Mutating an antibody Fv against a Eubacteriales helix-turn-helix protein

The surface this antibody covers is built around one helix and the loop that follows it, with a patch from later in the sequence lying alongside. It offers a mix of leucines, charged side chains and exposed backbone. The target is a helix-turn-helix protein from Eubacteriales, and the sequence here may be one domain of it.

Target: MDGFGKRVLLLLGEIGYSQREFAKMIGVSEGALSRYLRDEREPKMEVIASMATALNTTTDYLLSGKKDKESFEETYRLVARGTSTMTDEEKTKLIKVLLNNGK

Starting Fv: VH: EVKLVESGGGLVQPGGSLKLSCAASGITVGDYGMSWVRQTPEKRLEWVAYIRSVNNRKYYPDTVKGRFTISRDNAKNSLYLQMSSLRSEDTAMYYCARLFGPEGSSEAPAVWGAGTTVTVSS VL: DIQMTQSPSSLSASLGGKVTITCKASQDIFDSLAWYQHKPGKGPRLLIQYASNLQPDIPSRFTGSGSGRDYSFSISNLEPEDIAIYYCLQRKPPFTFGGGTQLEIK

Backbone model:
Amino acid sequence: MDGFGKRVLLLLGEIGYSQREFAKMIGVSEGALSRYLRDEREPKMEVIASMATALNTTTDYLLSGKKDKESFEETYRLVARGTSTMTDEEKTKLIKVLLNNGK
Amino acid sequence: EVKLVESGGGLVQPGGSLKLSCAASGITVGDYGMSWVRQTPEKRLEWVAYIRSVNNRKYYPDTVKGRFTISRDNAKNSLYLQMSSLRSEDTAMYYCARLFGPEGSSEAPAVWGAGTTVTVSS
Amino acid sequence: DIQMTQSPSSLSASLGGKVTITCKASQDIFDSLAWYQHKPGKGPRLLIQYASNLQPDIPSRFTGSGSGRDYSFSISNLEPEDIAIYYCLQRKPPFTFGGGTQLEIK
């Protein structure tokens, strides 16, 4: 969980919660939270899910730093890889779908 | 040096539109929650838009919701405020800001730009 | 939304003196309060966050205190550079500012 504590601290600062307040919200002791934020103890997934909900983010972001815009990049890579085998007609159809919001 | 520079202010008629820009240096706008705040002629500060560091979630007070849109271009390291359906009460100095200071050791400081003036008048 | 009532709206004090500004929240904000200094031609400057946490490079003559709904900000040993408008900000979204306090030095 590289960078987990750092990401939680950043998001706490963005929404104005103290660590004491946050510990109460997610149902852990202040001591346990302090250890999680220093990466000295790994929280169970149940606790990580509670943190993500309270911080209005995802468990994927807290655990890995992955942000929502990565789904566009994955889609872009799939299209780029796939177009090397498409006919010009198939490429045209795909372009029309993308420009018309999937229609 | 951390610096935010707003631009795009000006005089506009009621009902008009304007897009404000904020160029950042010394801070990566994609890594932090970023805000637009305005100071009215009466010297009141009003927060008007916020974009989170994650998932690009956007928040607005009811006074501007549906009329203002905050956005960010990470490639240009820039923040924007698109304003539409402007009213005389939107007349203000508009600031781009990271409102809050560090919670941990490797965060950028709180920082505001010097502002750009928007005047909505007929 | 959380309303912030800041007092006084203006005040005048002598060099070397001390002033106190207050902010009252419409509900408990759990110390989630910041203080900003604003001088003409510049952007505001964060002085204190979480009610009492002095920011780096801010002189210790600036202090903050309070809890619950009631918060205070003080400047001691007033200097000419302290002429500014001061604002509190409650940090729980949606963010709301106090009405501001204009400080004059006479």

All structures and binding effects here come from computation rather than measurement, so they may be mistaken. Numbering runs sequentially along each chain, not by an antibody scheme. Antibody residues are marked heavy or light, and unmarked ones belong to the target. Each step is compared with the parent, meaning the best design so far.

At the start, heavy G33, Y50, R52 and S53 surround the target's E14, heavy Y32 rests on L10, and heavy V54 lies against L11 and Y61. The light chain covers the stretch from G13 to E21.

1. Heavy R52Y with light F30H makes predicted binding much weaker. In the parent, heavy R52 in CDR-H2 forms a salt bridge with E14 and a hydrogen bond to the L55 backbone, while light F30 in CDR-L1 lies against E21. The variant cannot be placed reliably on the target, so its contacts are unknown. Losing the positive charge beside E14 is a plausible cause, though this step cannot separate the two mutations.

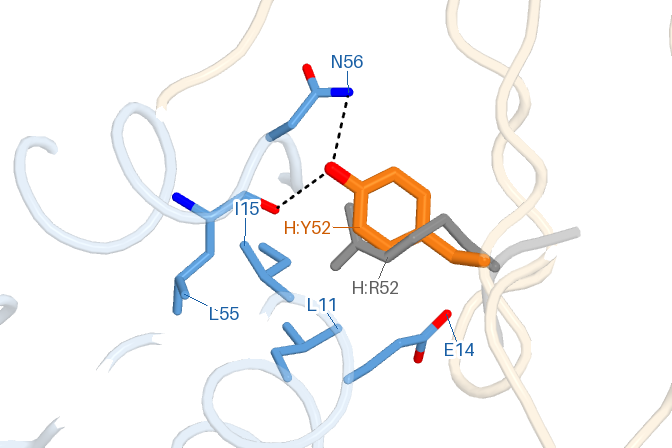
Heavy R52Y near E14 and L55, with the old side chain in gray, the new one in orange and target residues in blue. Each close-up shows one of several predicted models, with close polar atoms joined by dashes; the text follows the consensus of the predictions, so the two can differ.

2. With light K92A alone, predicted affinity falls sharply. This CDR-L3 lysine lies along Y17 and pairs its charge with E21, and the alanine variant has no dependable bound structure. A methyl group has neither the reach nor the charge for those jobs, which probably explains the loss.

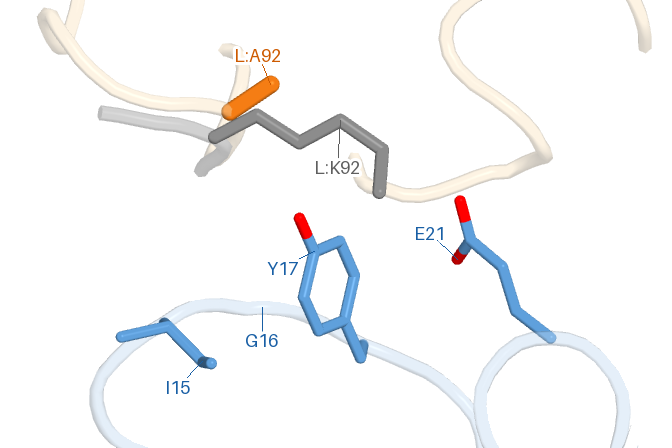
Light K92A overlaid on the parent's pose, near Y17 and E21.

3. Heavy Y50N plus heavy E107W greatly reduces predicted binding. Heavy Y50 in CDR-H2 donates a hydrogen bond to the E14 backbone in the parent, and heavy E107 in CDR-H3 only grazes L10. Asparagine may be too short to make that bond, or tryptophan too large for its site, but the modelled complex is too uncertain to tell.

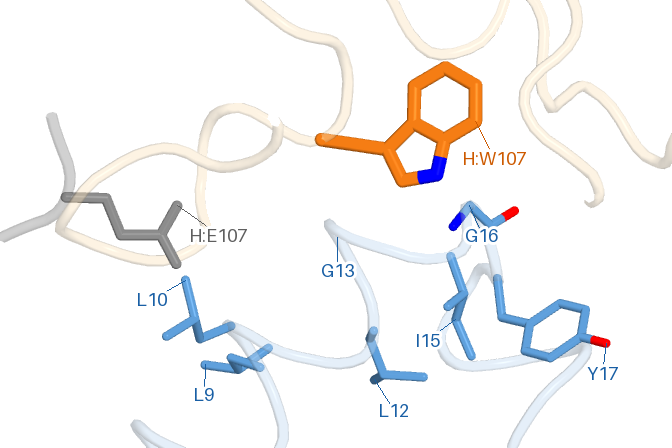
Heavy E107W superimposed on the parent's pose, with L9, L10 and G13.

4. Predicted affinity decreases with heavy R57N and light F30R. The new light arginine keeps the packing against E21 and adds a salt bridge to it. In CDR-H2, however, heavy N57 gives up the hydrogen bond and packing that arginine has with N56. Heavy N55 also loses its bond to the N56 backbone, and light P93 leaves I15. These losses seem to outweigh the new charge pair and the bonds gained elsewhere, such as heavy E103 to the Q19 backbone.

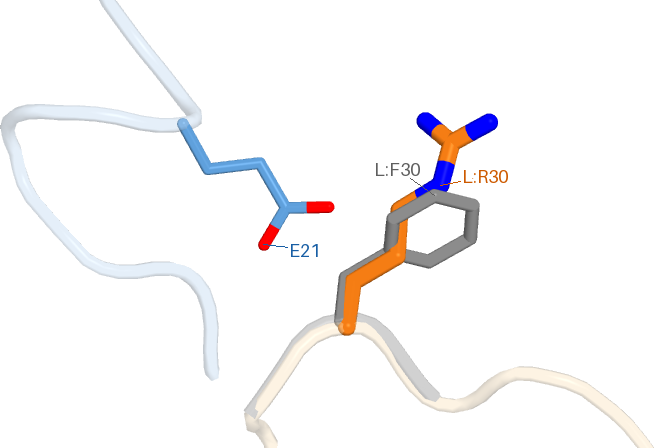
Light F30R beside E21, with the parent overlaid on the new pose.

5. Heavy Y50H by itself gives weaker predicted binding. Where tyrosine reaches the E14 backbone with its hydroxyl, the shorter histidine only brushes that residue. Heavy R52 picks up a bond to the N56 backbone, but heavy R57 comes away from N56 and light Y50 loses its bond to the Y17 backbone. Reach appears to matter at heavy position 50, which would also fit the asparagine in step 3.

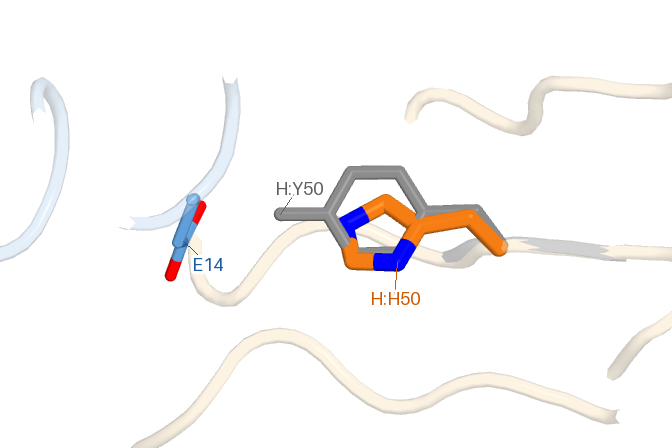
Heavy Y50H next to E14, with the parent superimposed on the new pose.

6. When heavy Y50H is paired with heavy E103T, predicted binding is reduced. The histidine again lacks the bond to the E14 backbone. In CDR-H3, glutamate skims L9 and its replacement skims L9 and L10, so little changes there. Light R91 gains a backbone-to-backbone bond with G16, apparently too little to make up for the tyrosine.

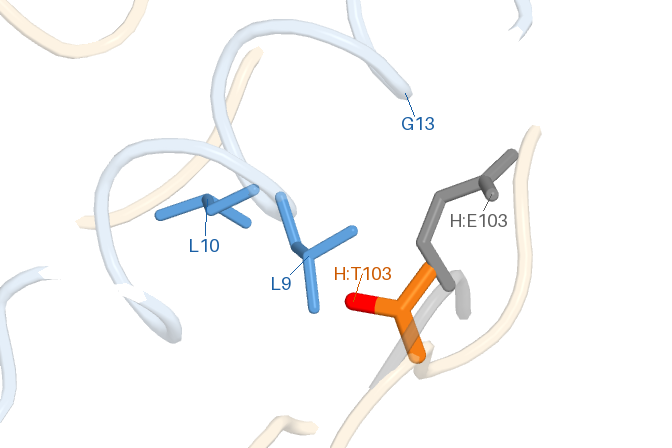
Heavy E103T with L9, L10 and G13.

7. Heavy E107R and light F95R go in together, and predicted affinity falls. Light R95 in CDR-L3 turns a marginal contact with E14 into a hydrogen bond to its backbone, while heavy Y50 switches from that backbone to the side chain. The arginine may therefore just be taking over a partner that is already satisfied. Meanwhile heavy R107 finds no lasting contact, and packing is lost between heavy R57 and N56 and between light K92 and Y17.

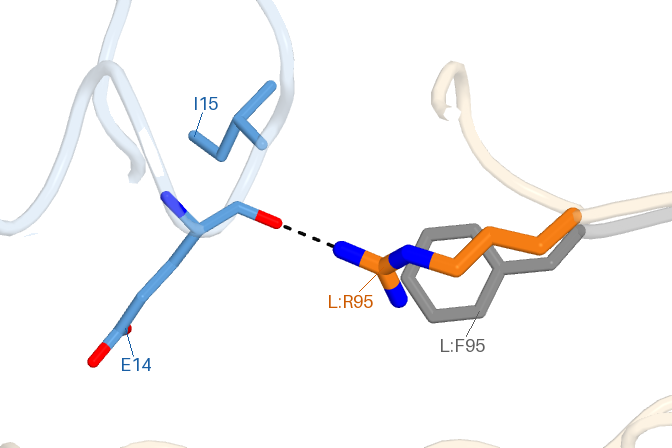
Light F95R beside E14 and I15.

8. Predicted binding is weaker with heavy S53Y and light S32T. Heavy S53 hydrogen bonds to E14 and, through its backbone, to K67, whereas tyrosine lies against L11 and E14 and bonds to Y61. In CDR-L1, light T32 presses against G16 without serine's bond to that backbone. New hydrogen bonds appear elsewhere, but packing on L10, I15 and Y17 is lost. The larger side chains may be nudging the whole interface out of its fit.

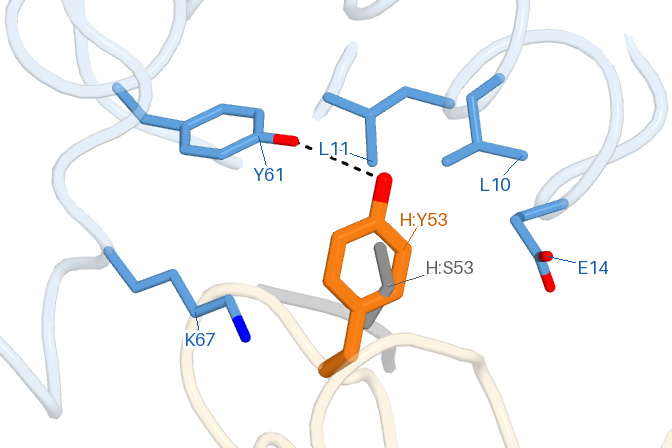
Heavy S53Y among L11, E14, Y61 and K67.

9. Heavy G33H causes a large decrease in predicted affinity. This CDR-H1 glycine sits close enough to bond to E14 through its own backbone. The variant yields no trustworthy pose, but a likely explanation is that a ring cannot fit where the chains approach so closely.

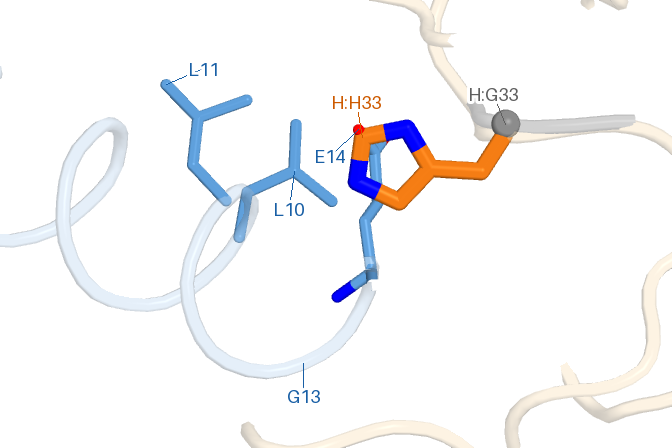
Heavy G33H placed on the parent's pose, near L10, G13 and E14.

10. Heavy R52M with heavy F100L reduces predicted binding. Methionine settles against I15 but supplies neither the salt bridge to E14 nor the bond to the L55 backbone. At heavy position 100 in CDR-H3, both old and new side chains hardly meet G13. That makes the arginine the likelier loss, and suggests that hydrophobic contact is a poor substitute for its polar ones.

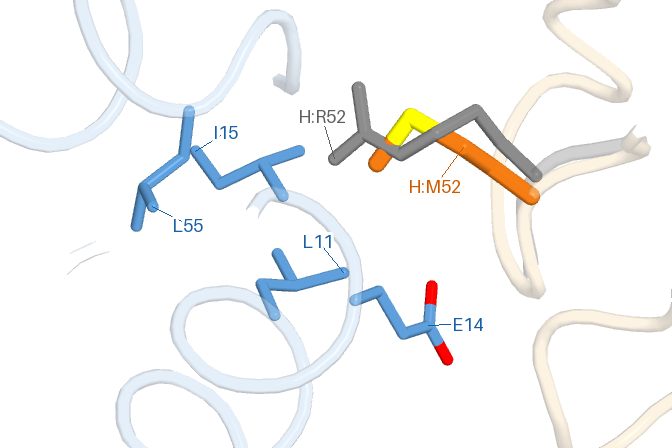
Heavy R52M near E14, I15 and L55, with the parent overlaid on the new pose.

11. With heavy V29I and heavy N55G, predicted affinity falls steeply. Heavy V29 in CDR-H1 has no consistent contact with the target, while heavy N55 in CDR-H2 bonds to the N56 backbone. There is no reliable structure of the variant to explain the result. Glycine could loosen its loop, or isoleucine could disturb the packing beneath CDR-H1.

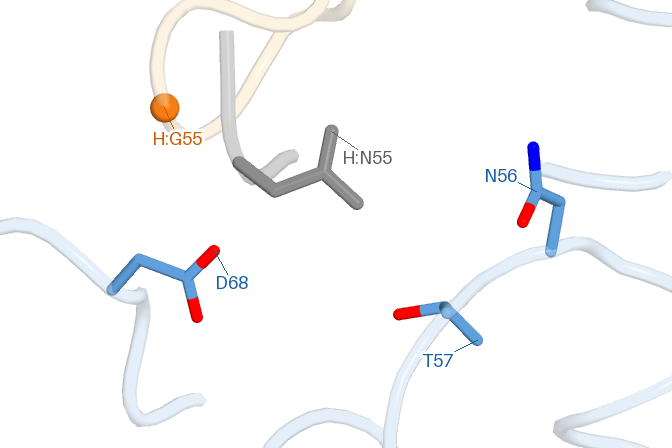
Heavy N55G overlaid on the parent's pose, with N56, T57 and D68.

12. With heavy G33A and heavy N55R, predicted affinity rises. Alanine packs against E14 in place of glycine's backbone bond, so a methyl seems to fit where histidine does not. Heavy R55 trades asparagine's bond to the N56 backbone for packing along N56 and T57, and its long, positive side chain reaches D68 to form a salt bridge. Either mutation or both could be responsible, and both are carried into the new parent.

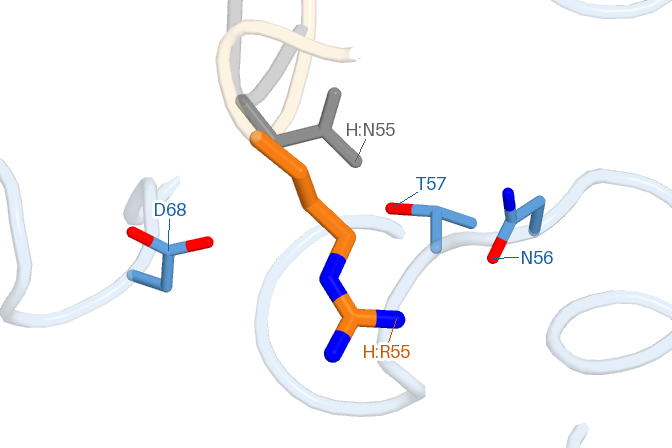
Heavy N55R with N56, T57 and D68.

13. Heavy R52K plus heavy R57G leaves predicted binding far weaker. Lysine keeps the charge, yet makes only glancing contact with E14, L55 and N56. Glycine removes what is, in this parent, a faint contact between heavy R57 and N56. Heavy R55 also loses its salt bridge to D68, although heavy Y50 and V54 gain some packing. Bridging E14 and L55 probably takes arginine's length and forked tip, but a more flexible loop could contribute to the loss too.

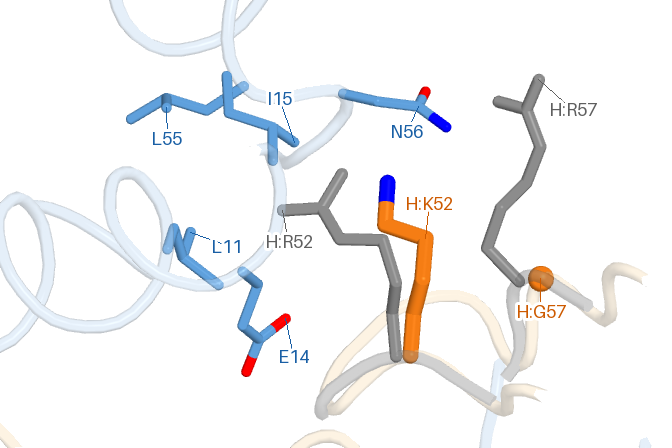
Heavy R52K and heavy R57G near E14, L55 and N56.

14. Light F30H and light Y50W improve predicted binding. Histidine stays against E21 and adds a hydrogen bond that phenylalanine cannot make. In CDR-L2, light Y50 only skims G13 and Y17 in this parent, whereas the broader tryptophan ring lies across G16, Y17 and S18. Both mutations are kept. Since light F30H is tolerated here, heavy R52Y looks like the main problem in step 1, although the backgrounds differ.

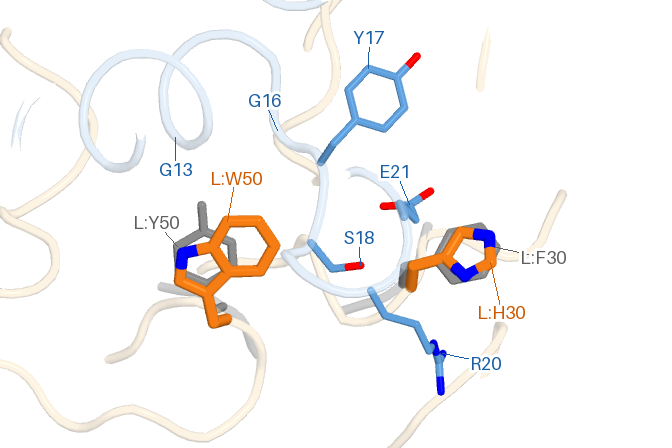
Light Y50W and light F30H with G16, Y17, S18 and E21.

15. Predicted affinity decreases greatly with heavy S53A. In the parent, this serine bonds to E14 through its hydroxyl and to both E14 and K67 through its backbone. Alanine scarcely engages either, and heavy R57 stops packing against N56. Because the backbone bonds disappear along with the hydroxyl, the side chain probably helps hold the loop in position.

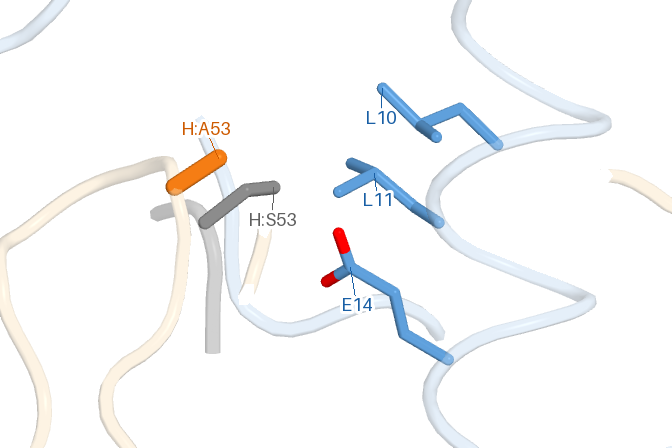
Heavy S53A beside L10, L11 and E14.

16. Heavy G104S makes predicted binding stronger. The CDR-H3 glycine has no persistent target contact, and serine only brushes K6 and L9, so its own contacts explain little. Its neighbours change more: heavy E103 now packs against L9 and G13, and heavy E107 against L10, while heavy R57 loses its packing on N56. Serine is less flexible than glycine and may favor a loop shape that sits closer to the helix. The mutation is kept.

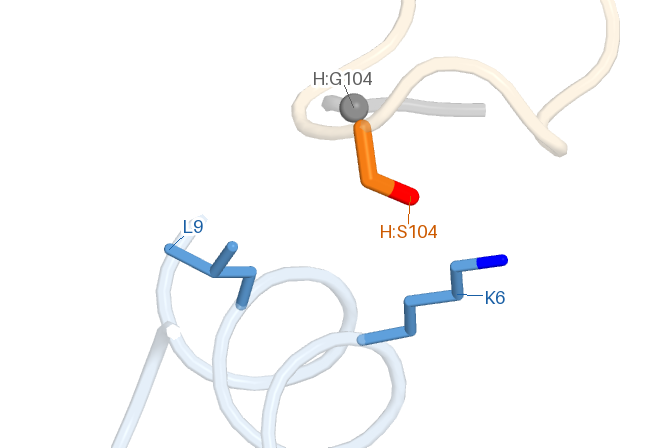
Heavy G104S near K6 and L9.

The best design overall is the one from step 16, carrying heavy G33A, N55R and G104S with light F30H and Y50W. Its predicted binding is much stronger than that of the starting Fv, and its interface is modelled with confidence.

Final Fv: VH: EVKLVESGGGLVQPGGSLKLSCAASGITVGDYAMSWVRQTPEKRLEWVAYIRSVRNRKYYPDTVKGRFTISRDNAKNSLYLQMSSLRSEDTAMYYCARLFGPESSSEAPAVWGAGTTVTVSS VL: DIQMTQSPSSLSASLGGKVTITCKASQDIHDSLAWYQHKPGKGPRLLIQWASNLQPDIPSRFTGSGSGRDYSFSISNLEPEDIAIYYCLQRKPPFTFGGGTQLEIK

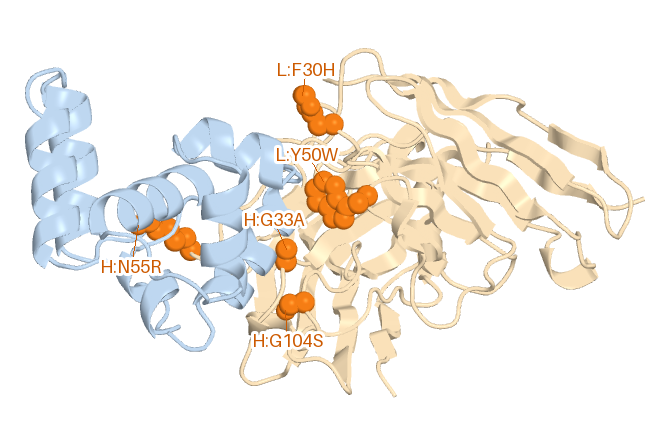
The whole final complex, with the target in pale blue, the antibody in pale orange and side chains that differ from the start as orange spheres.

For this target, the predictions favor a closely fitted polar site around E14: arginine at heavy 52 for the salt bridge, serine at heavy 53 for short-range hydrogen bonds, tyrosine at heavy 50 to reach the backbone, and a small residue such as alanine at heavy 33. They also favor long, positive side chains facing the acidic residues on either side, with lysine at light 92 for E21 and arginine at heavy 55 for D68.

Around that core, the preferred design has tryptophan at light 50 over the G16 to S18 loop, histidine at light 30 against E21, and serine at heavy 104, which appears to help CDR-H3 meet the helix. Of the retained mutations, only that serine is shown to help on its own. The changes to avoid, as far as the predictions go, are bulk at heavy 33 or 53, loss of the heavy S53 hydroxyl, shorter side chains at heavy 50 or light 92, and replacement of heavy R52, probably even by lysine. A new contact is worth judging together with whatever it displaces elsewhere in the interface.